# An antibody interface on ribonuclease P protein

A surface crowded with charges of both signs is a difficult thing to recognize. A binder has to displace water from those groups, and a side chain that complements one charge may repel its neighbor. The ribonuclease P protein component from Chloroflexota poses this problem at a site where arginines, a lysine and several carboxylates mingle with a few nonpolar side chains.

The target sequence is: MHKKHRLRANADIERLRREGRSQAHPLLVILMLPNDREISRFGFAVGRRIGNAARRNQIKRRMREAVRHRLARQEVSSGWDVLLIARRPIAEASYQQVDEAIGLLLRRAKLVNEGLL

The starting binder is an antibody Fv: VH: DVQLQESGPSLVKPSQTLSLTCSVTGDSIRYGFWSWIRKFPGNRLEYMGYVRSLGRTKYNPSLKSRISITRDTSKNQYYLDLNSVTTEDTATYYCANLDRGYWGQGTLVTVSA VL: DIVLTQSPATLSVTPGNSVSLSCRASQSIADLLHWYQQKSHESPRLLIKYATTLESGIPSRFSGSGSGTDFTLSINSVETEDFGMYFCQQSYEFPETFGGGTKLEIK

Here is the predicted structure of the unmutated complex.
Amino acid sequence: MHKKHRLRANADIERLRREGRSQAHPLLVILMLPNDREISRFGFAVGRRIGNAARRNQIKRRMREAVRHRLARQEVSSGWDVLLIARRPIAEASYQQVDEAIGLLLRRAKLVNEGLL
Amino acid sequence: DVQLQESGPSLVKPSQTLSLTCSVTGDSIRYGFWSWIRKFPGNRLEYMGYVRSLGRTKYNPSLKSRISITRDTSKNQYYLDLNSVTTEDTATYYCANLDRGYWGQGTLVTVSA
Amino acid sequence: DIVLTQSPATLSVTPGNSVSLSCRASQSIADLLHWYQQKSHESPRLLIKYATTLESGIPSRFSGSGSGTDFTLSINSVETEDFGMYFCQQSYEFPETFGGGTKLEIK
């Protein structure tokens, strides 16, 4: 995923946790706030209760890939900071199920750029 | 307490531009999806388009060549311009933010010679 | 555009009875279906969002169900203030679209 789309600063992530609007799915939650930028930025959180470090990194890579391919296809609207937070059931989900859950949540949040589809 | 209030002419002649204002109080229009929706005689509702952060817009393809939605965040207002109207554009026009459940009271605009 | 078909067009009911209103989408829209009430000379009022979530301030006699293509609004023990028009609306795909409405009227 391109550096410009990475949400990395702790202050930005903590602001999303405090003030972000949420959309929930059994596999994950998104928190979102508008930004005044030309691009959307994404962060990923996988809690320790979900699995060991290797498993958490695998889950994080799956979520990142689901976002990355949508960004590459220009399917995501600009101007949003988004934090994707894994929920416990994601540990037993396939990549396809994770990908579909992320797609639905992005539609709920109106982050899908349908003019390119 | 959030209020959306439409204002503008109630009668417009064919081929002219229909121009409406939505005045918003109790919330800022800087963020969110601020839209125009119209209800035709016979109760059919049509989503016309929206303006959002940074003034970005999206328009119903059925109206894309005729419609413009703009905003002024300093006045907390956003606007509809619909060009080249015909009698088929006679409708009650609403400003709305569907994500938050906000609707204006609606204003009837009649297009007649 | 996604077509929403509401049925019946008109429902006559005696207060105290329960009713169900149908909305069918021309393709799957997951749970991105919302219900509105509109009384004469008033603006639409959001009742249910995301198929099943009751909006704040809406009486608990209203409920929503369904996902995919088939959705139902239920009103348990209809009250006299419930008469009017009911619309479904999808937010799955732009442009958002509305159903043709169901008129709920007193028997």
């Amino acid at each position: 995923m391109h550096k410009k789309h990475r949400l990395r600063a702790n202050a930005d992530i903590e602001r999303l946790r405090r003030e972000g609007r949420s959309q929930a799915h059994p596999l994950l939650v998104i928190l979102m706030l508008p930004n005044d930028r030309e691009i959307s930025r994404f962060g990923f959180a996988v809690g320790r209760r979900i699995g060991n470090a290797a498993r958490r990194n695998q889950i994080k890579r799956r979520m990142r890939e689901a976002v990355r391919h949508r960004l590459a296809r220009q399917e995501v609207s600009s101007g949003w900071d988004v934090l994707l937070i894994a929920r416990r059931p994601i540990a037993e989900a396939s990549y396809q199920q994770v990908d579909e859950a992320i797609g639905l949540l992005l539609r709920r949040a109106k982050l899908v750029n349908e003019g390119l589809l | 307490d959030v209020q959306l209030q439409e204002s503008g002419p109630s009668l417009v002649k064919p081929s002219q531009t229909l121009s409406l204002t939505c005045s918003v109080t109790g919330d800022s229009i800087r963020y969110g999806f601020w839209s125009w929706i119209r209800k035709f005689p016979g109760n059919r509702l049509e989503y016309m388009g929206y303006v959002r952060s940074l003034g970005r817009t999206k328009y119903n393809p059925s109206l894309k060549s005729r419609i413009s939605i703009t905003r002024d965040t300093s006045k907390n207002q956003y606007y509809l311009d619909l060009n080249s109207v015909t009698t088929e554009d006679t409708a009650t026009y609403y400003c709305a933010n569907l994500d938050r459940g906000y609707w204006g009271q609606g204003t009837l605009v009649t297009v007649s010679a | 555009d996604i077509v929403l078909t509401q049925s019946p067009a008109t429902l006559s009911v005696t207060p105290g009875n329960s009713v169900s209103l149908s909305c069918r989408a021309s393709q799957s829209i997951a749970d991105l279906l919302h219900w509105y009430q509109q009384k004469s000379h008033e603006s639409p009022r959001l009742l249910i969002k995301y198929a099943t979530t009751l909006e704040s301030g809406i009486p608990s006699r209203f409920s929503g169900s369904g996902s995919g293509t088939d959705f139902t609004l239920s009103i348990n023990s209809v009250e006299t203030e419930d008469f009017g028009m009911y619309f479904c609306q999808q937010s799955y795909e732009f442009p958002e679209t509305f159903g043709g409405g169901t008129k709920l009227e007193i028997k």

Numbering runs sequentially along each chain and follows no antibody scheme. Binder residues are marked heavy or light, and unmarked residues belong to the target. Structures and outcomes alike are computed rather than measured, each change in binding reflecting how a structure prediction model rates that variant's interface. Every step starts from the best design so far, called the parent sequence.

## The loop contacts and the W80 patch

Step 1 makes the replacements heavy R56→T/light A30→S/light Y50→F/light F94→Y. Heavy R56 forms a salt bridge with E38 and a hydrogen bond to S78, while light A30, Y50 and F94 rest against L104, R108 and E114, respectively. Swap in this set and the binder ends up far weaker in the prediction, so the parent stays. No reliable pose emerges, and no single replacement can be blamed.

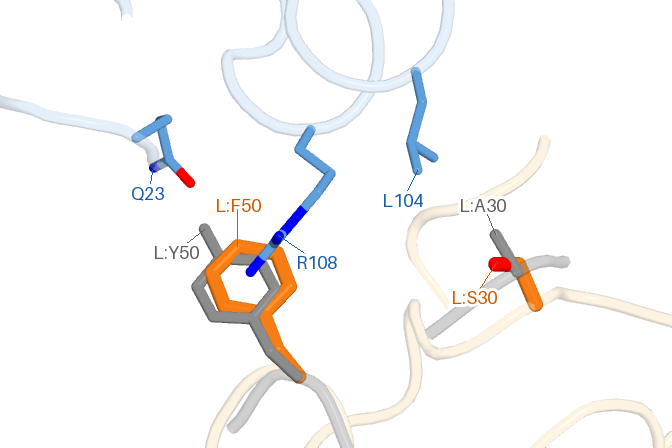
Light Y50→F and light A30→S are shown near Q23, L104 and R108, with old side chains gray, new ones orange and target residues blue. Only one of the repeated predictions is pictured each time, with dashes for its possible hydrogen bonds; the text goes by what most predictions agree on, which may be fewer bonds.

Step 2 is heavy F33→Y/heavy R52→H. The phenylalanine lies against W80 and K110, and the arginine hydrogen-bonds to the S78 backbone. Swapped into the parent sequence, the pair severely impairs predicted binding and is dropped. The model cannot place this variant with confidence. An added hydroxyl may be awkward to bury, or histidine may be too short to reach the backbone.

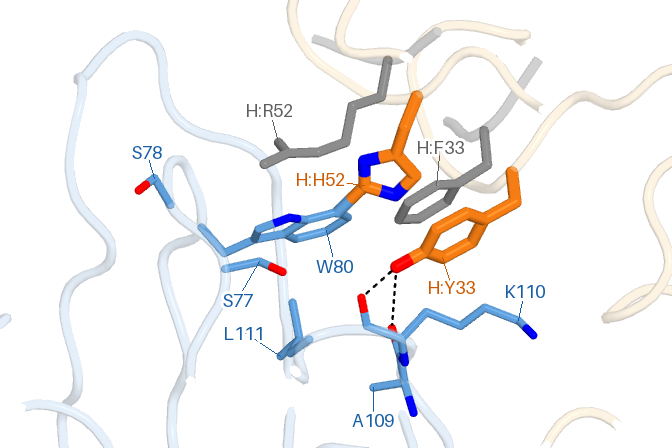
Heavy F33→Y and heavy R52→H are shown with S78, W80 and K110.

Step 3 is heavy G32→D/heavy L54→R. The glycine, in CDR-H1, has no persistent contact, and the leucine, in CDR-H2, only grazes D36, R37 and E38. This variant gains predicted affinity and becomes the parent sequence. Heavy D32 forms a salt bridge with R21, and heavy R54 forms one with E38. Both supply an opposite charge where there was none, which probably helps, although their shares cannot be separated.

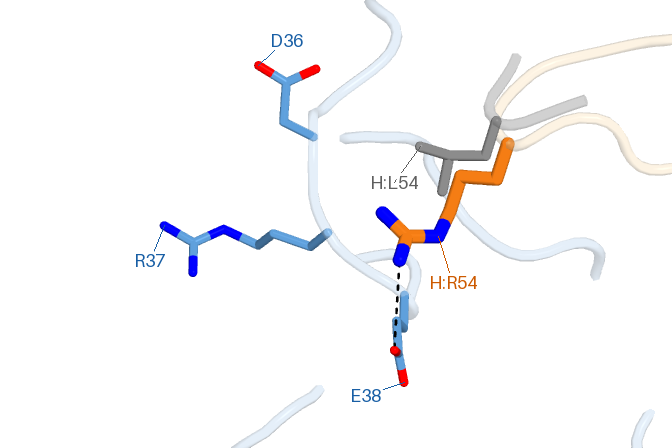
Heavy L54→R is shown beside D36, R37 and E38.

## The light chain along the helix and tail

Step 4 tests light Y50→F alone. This CDR-L2 tyrosine lies against Q23 and R108 and hydrogen-bonds to Q23. What the replacement does to predicted binding is leave it about as it is, and the parent is retained. Phenylalanine keeps both packing contacts without the hydrogen bond, suggesting that the hydroxyl contributes little.

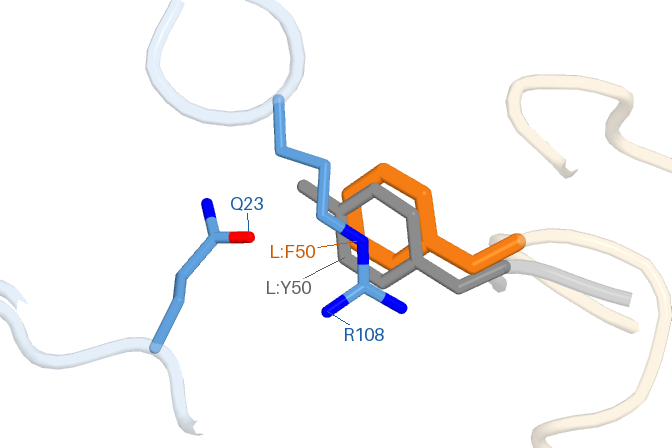
Light Y50→F is shown with Q23 and R108.

Step 5 is light E93→R, in CDR-L3, where the glutamate sits close to the like charge of E114. Relative to the parent sequence, the replacement makes the Fv a better predicted binder, and it is carried forward. Light R93 forms a salt bridge with E114. Turning repulsion into attraction apparently outweighs the arginine's own closeness to R107.

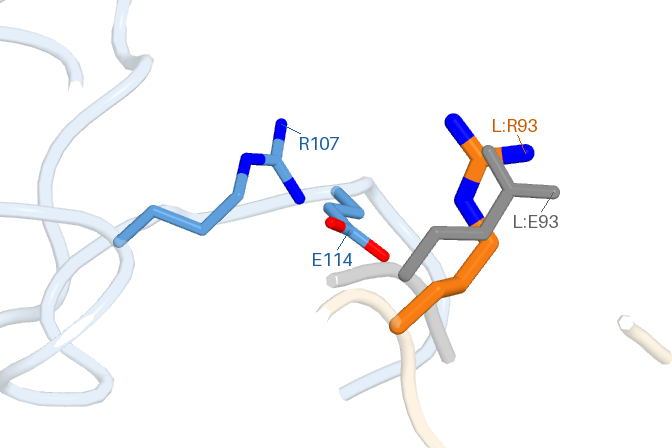
Light E93→R is shown with R107 and E114.

Step 6 repeats light Y50→F on the new parent, whose tyrosine still touches R108 and hydrogen-bonds to Q23. Swap in phenylalanine and the binder is predicted to bind much like the parent sequence, which stays. The ring again covers Q23 and R108, and that seems sufficient.

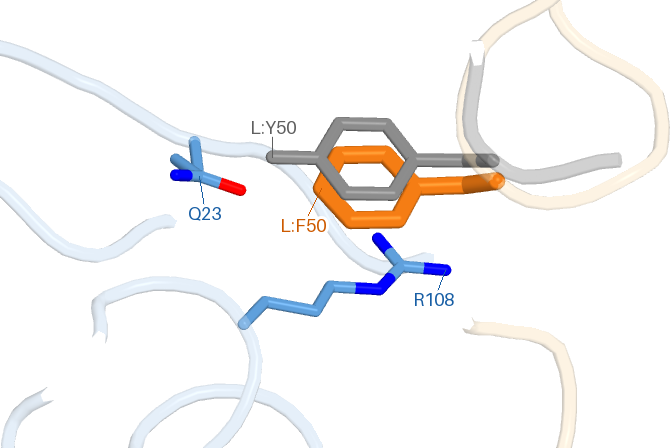
Light Y50→F is drawn beside Q23 and R108.

## The heavy loops and the surroundings of K110

Step 7 is heavy R54→S/light Y92→R. Heavy R54 touches D36, bonds to the R37 backbone and pairs with E38. Light Y92 lies against R107 and hydrogen-bonds to it through its own backbone. Introduced into the parent sequence, the change greatly impairs modelled binding and is discarded. There is no trustworthy pose to inspect. Plausible causes are that serine is too short for the loop contacts, or that the new arginine repels R107.

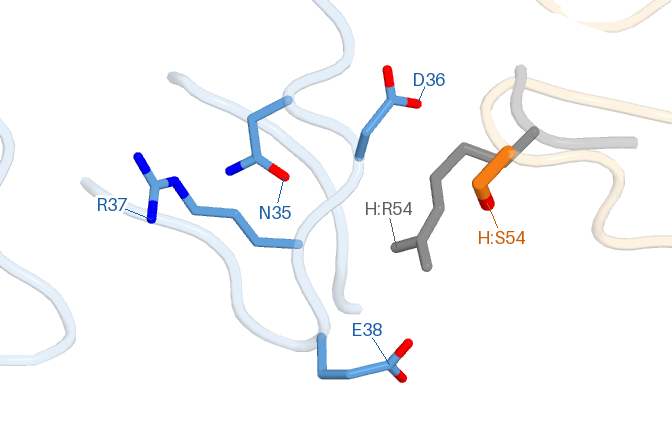
Heavy R54→S is shown along the target loop from N35 to E38.

Step 8 is heavy F33→Q/light F94→N. Heavy F33 lies against W80 and K110, whereas light F94 now only brushes E114. The variant gains predicted affinity and takes over as parent.

Heavy Q33 keeps only the K110 contact, and light N94 makes a backbone hydrogen bond to E114. Other contacts rearrange: heavy Y31 meets R21, heavy Y50 meets K110, and heavy R52 trades the backbone of S78 for that of A109. Heavy R54 and R56 both lose their salt bridges to E38. The gain may come from this broader resettling and cannot be assigned to either replacement.

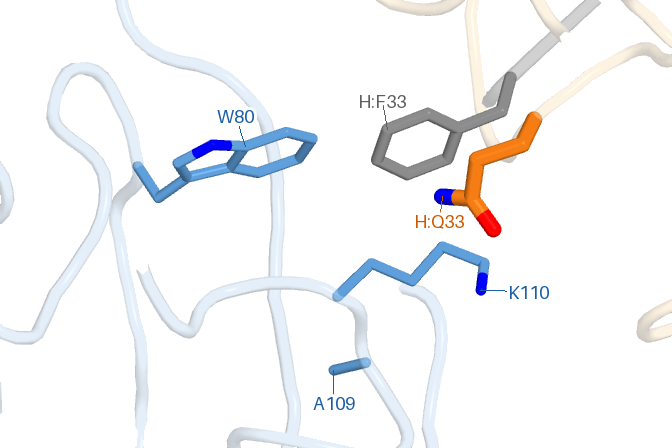
Heavy F33→Q is shown with W80, A109 and K110.

Step 9 is heavy D27→S/heavy Y50→F/light D31→W/light Y92→D. Heavy D27 pairs with R21, and heavy Y50 touches K110. Light D31 touches L104 and pairs with R108, and light Y92 holds R107. The predicted effect on binding is to weaken it sharply, and the parent stands. With the pose uncertain, one can only suspect the removal of two salt-bridging carboxylates, the bulk of tryptophan, or the loss of the ring against R107.

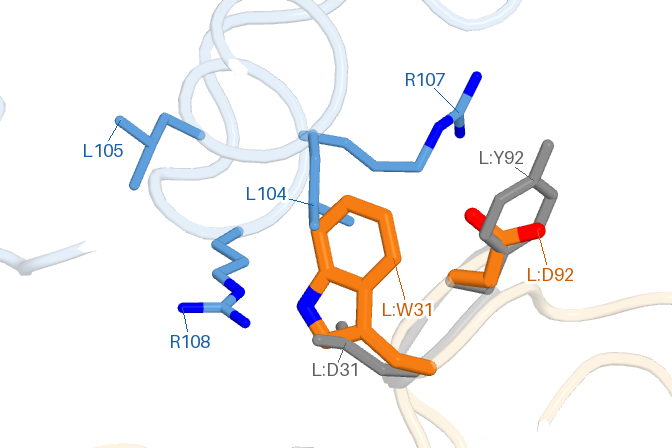
Light D31→W and light Y92→D are laid onto the earlier design's pose near L104, R107 and R108.

Step 10 is heavy D99→E/light Y50→F. The CDR-H3 aspartate scarcely reaches Q23, while the tyrosine hydrogen-bonds to Q23 and lies against R108. Relative to the parent sequence, the pair makes a poorer predicted binder and is not kept. Heavy E99 gains a hydrogen bond to Q23 as light F50 loses one, and the R108 packing persists. This exchange does not explain the decline.

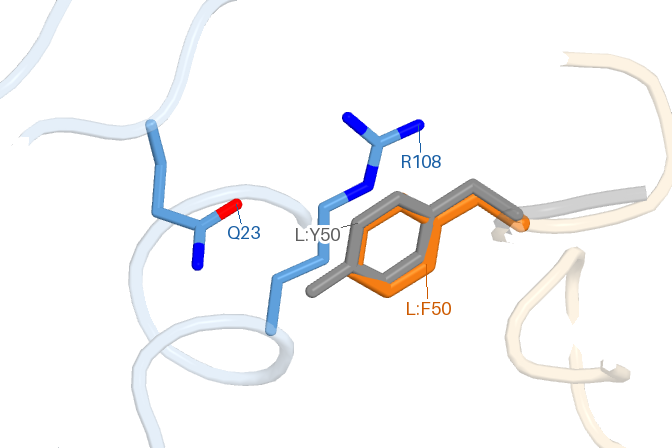
Light Y50→F appears with Q23 and R108.

Step 11 is heavy Y31→D/heavy D32→N/heavy R52→L/light Y50→F. Heavy Y31 covers R21, L33 and P34, and heavy D32 pairs with R21. Heavy R52 lies against W80 and K110 and bonds to the A109 and K110 backbone, while light Y50 meets Q23 and R108. Swap in all four and the binder ends up much weaker by prediction, leaving the parent in place.

Light F50 still meets R108, but the new heavy side chains hardly reach the target. Heavy D27 also loses its bridge to R21, heavy Y50 its packing on K110, and heavy R54 a bond to the N35 backbone. Smaller or uncharged side chains probably loosen both heavy loops together.

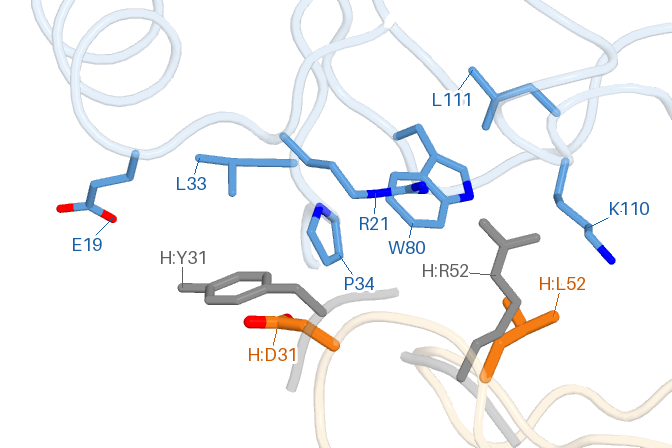
Heavy Y31→D and heavy R52→L are shown with R21, P34, W80 and K110.

Step 12 is heavy Y31→R/heavy Q33→F/heavy G55→N/light Y50→F. Heavy Y31 covers R21, L33 and P34, heavy Q33 touches K110, heavy G55 has no lasting contact, and light Y50 meets Q23 and R108. Swapped into the parent sequence, the set boosts predicted binding, and all four are carried forward.

Heavy R31 keeps the P34 contact and bonds to the E19 backbone, despite lying near R21. Heavy F33 again spans W80 and K110, light F50 covers Q23 and R108, and heavy N55 finds no steady partner. Heavy R52 returns to the S78 backbone, heavy Y50 leaves K110, and heavy R54 and R56 regain E38. Recovering the aromatic packing and salt bridges may account for the gain, but no replacement is isolated.

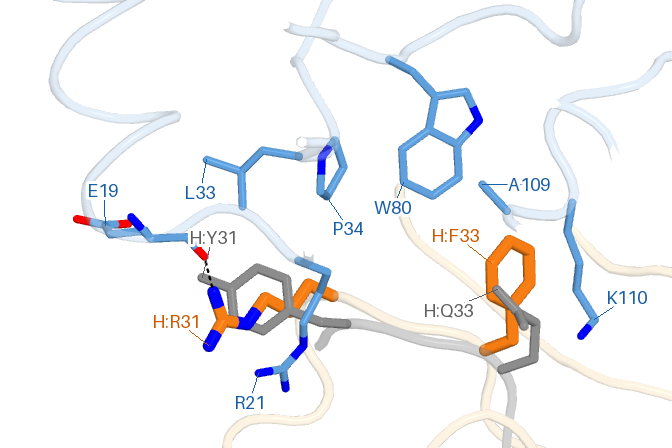
Heavy Y31→R and heavy Q33→F are shown with E19, R21, P34, W80 and K110.

Step 13 tests heavy D99→E alone, with the aspartate now paired with K110. The variant roughly keeps its predicted affinity, and the parent is unchanged. Glutamate preserves the salt bridge and adds packing against K110, so either acid seems to serve here. Because this parent already carries light F50, the decline in step 10 probably depends on the surrounding sequence.

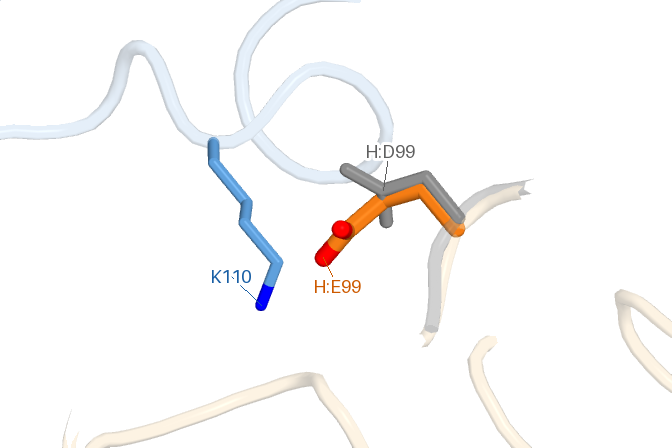
Heavy D99→E is shown with K110.

## The nonpolar contacts at L104, P34 and W80

Step 14 is light A30→L, in CDR-L1, where alanine only skims L104. Relative to the parent sequence, leucine makes an approximately equivalent predicted binder and is not adopted. It does pack against L104, but this extra nonpolar contact appears to be worth little.

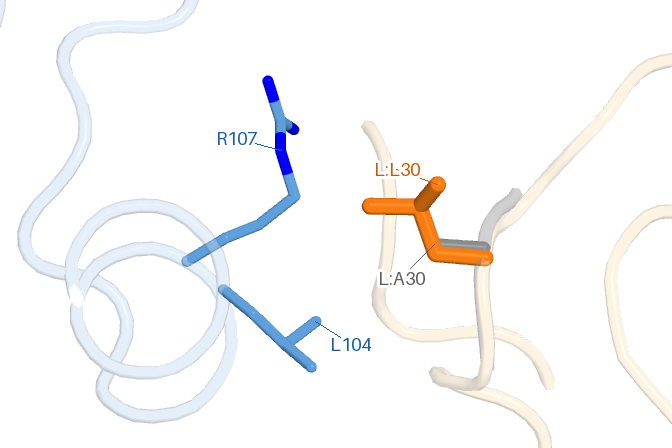
Light A30→L is shown near L104 and R107.

Step 15 is heavy R31→E/light F50→E. The arginine bonds to the E19 backbone and touches P34 near R21, and the phenylalanine covers Q23 and R108. What the pair does to computed binding is weaken it greatly, so the parent stays.

Heavy E31 keeps only P34. Light E50 loses Q23 but forms a salt bridge with R108, and a few contacts appear elsewhere. The new ion pair may not repay the lost backbone bond, the missing ring and the cost of stripping water from carboxylates.

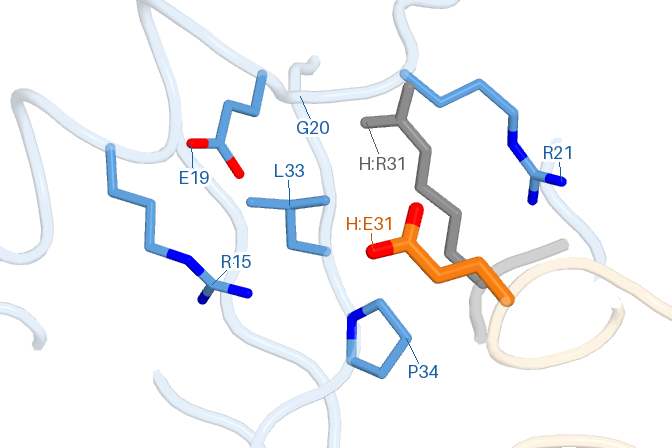
Heavy R31→E is shown with E19, R21 and P34.

Step 16 is heavy D32→G/heavy S53→W. The aspartate pairs with R21, and the serine touches P34. Swap in both and the binder ends up weaker in the model, so neither is kept. Heavy G32 loses R21, while heavy W53 spreads over P34, G79 and W80 and bonds to the G79 backbone. Heavy R52 loses W80, and heavy R31 exchanges its backbone bond at E19 for a salt bridge. Loss of the heavy D32 ion pair is a likely cause, consistent with step 3, though tryptophan may also crowd its neighbor.

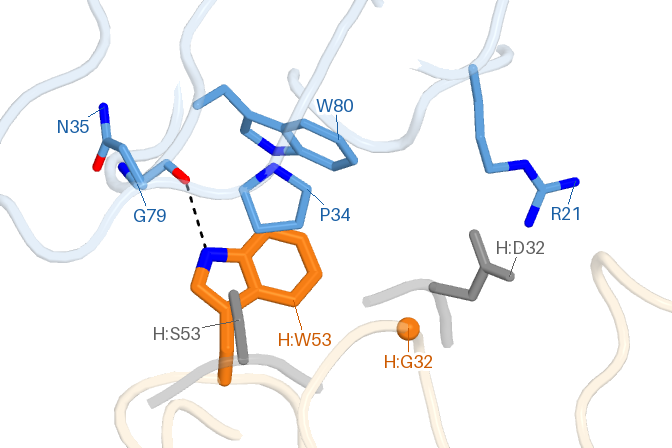
Heavy S53→W and heavy D32→G are shown with R21, P34, G79 and W80.

Step 17 is heavy F33→I/heavy R100→H/light F50→L/light Y92→F. Heavy F33 spans W80 and K110, heavy R100 touches the like-charged R21, light F50 covers Q23 and R108, and light Y92 holds R107. Placed in the parent sequence, these replacements strongly impair predicted binding and are dropped.

Light F92 keeps its contacts, but heavy I33 loses W80, light L50 loses Q23, and heavy H100 has no stable partner. The bridge from heavy R56 to E38 also disappears. The accumulated losses probably outweigh any relief of repulsion at R21.

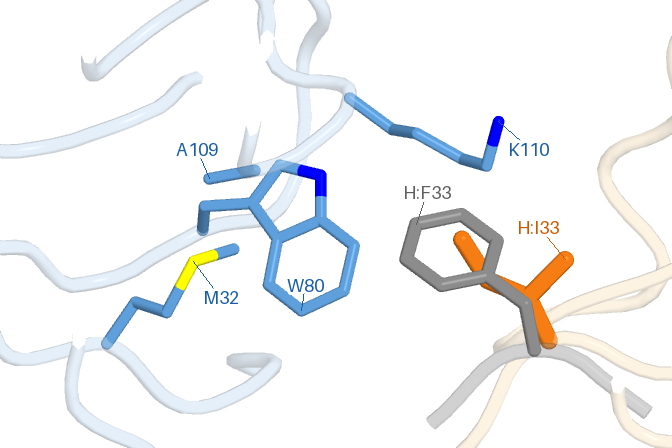
Heavy F33→I is shown with M32, W80, A109 and K110.

Step 18 is heavy F33→T/heavy S53→R, replacing the ring against W80 and K110 and the serine against P34. The variant loses much of its predicted affinity, and the parent remains. Heavy T33 touches only K110, while heavy R53 keeps P34, bonds to the N35 backbone and pairs with D36. Heavy R52 shifts from the S78 backbone to that of K110, heavy R31 loses its E19 bond, and heavy R56 loses its E38 bridge. Step 8 tolerates several similar losses, so the contacts explain this result only in part.

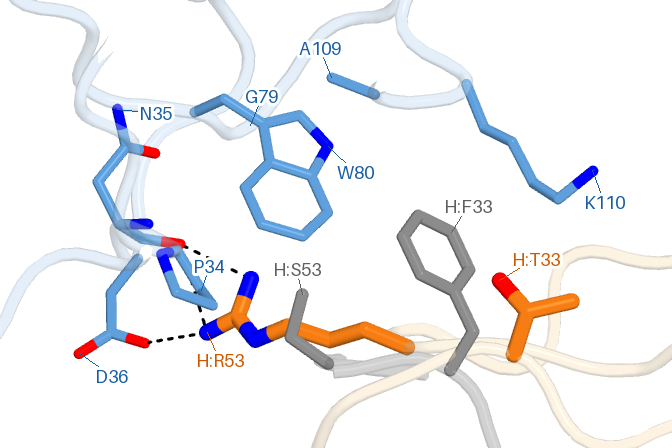
Heavy S53→R and heavy F33→T are shown with P34, N35, D36, W80 and K110.

## The interface as a whole

The best design is the one from step 12, predicted to bind far better than the start. It carries heavy Y31→R/G32→D/L54→R/G55→N and light Y50→F/E93→R/F94→N.

Its sequence is: VH: DVQLQESGPSLVKPSQTLSLTCSVTGDSIRRDFWSWIRKFPGNRLEYMGYVRSRNRTKYNPSLKSRISITRDTSKNQYYLDLNSVTTEDTATYYCANLDRGYWGQGTLVTVSA VL: DIVLTQSPATLSVTPGNSVSLSCRASQSIADLLHWYQQKSHESPRLLIKFATTLESGIPSRFSGSGSGTDFTLSINSVETEDFGMYFCQQSYRNPETFGGGTKLEIK

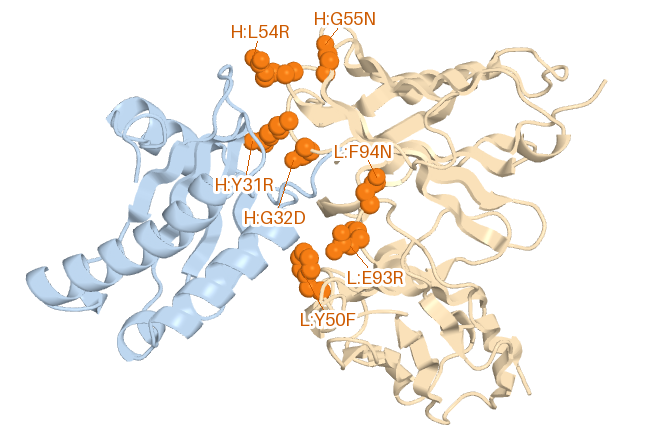
The final complex is shown with the target pale blue, the binder pale orange and side chains that differ from the start as orange spheres.

The predictions favor matching charge locally. Acids at heavy 27 and 32 face R21, acids at heavy 99 and light 96 face K110, and light D31 faces R108. Arginines at heavy 54 and 56 meet E38. Arginine at light 93, beside E114, is the only replacement shown to improve predicted binding on its own.

Among these charges, the favored design sets aromatic rings at heavy 33 against W80 and K110, at light 50 against Q23 and R108, and at light 92 against R107. Glutamine is also accommodated at heavy 33 in one combination. Arginines at heavy 31 and 52 reach the target's backbone, and light N94 bonds to E114 through its own. The hydroxyl at light 50, a longer acid at heavy 99 and a leucine at light 30 each make little difference alone.

The predictions disfavor variants that put an acid at heavy 31, remove the acid at heavy 32, shorten heavy 52, enlarge heavy 53, or give up the ring at light 50 or 92. Each of those warnings rests on combined replacements. A new salt bridge or a larger contact surface is therefore best judged together with whatever the rest of the interface gives up.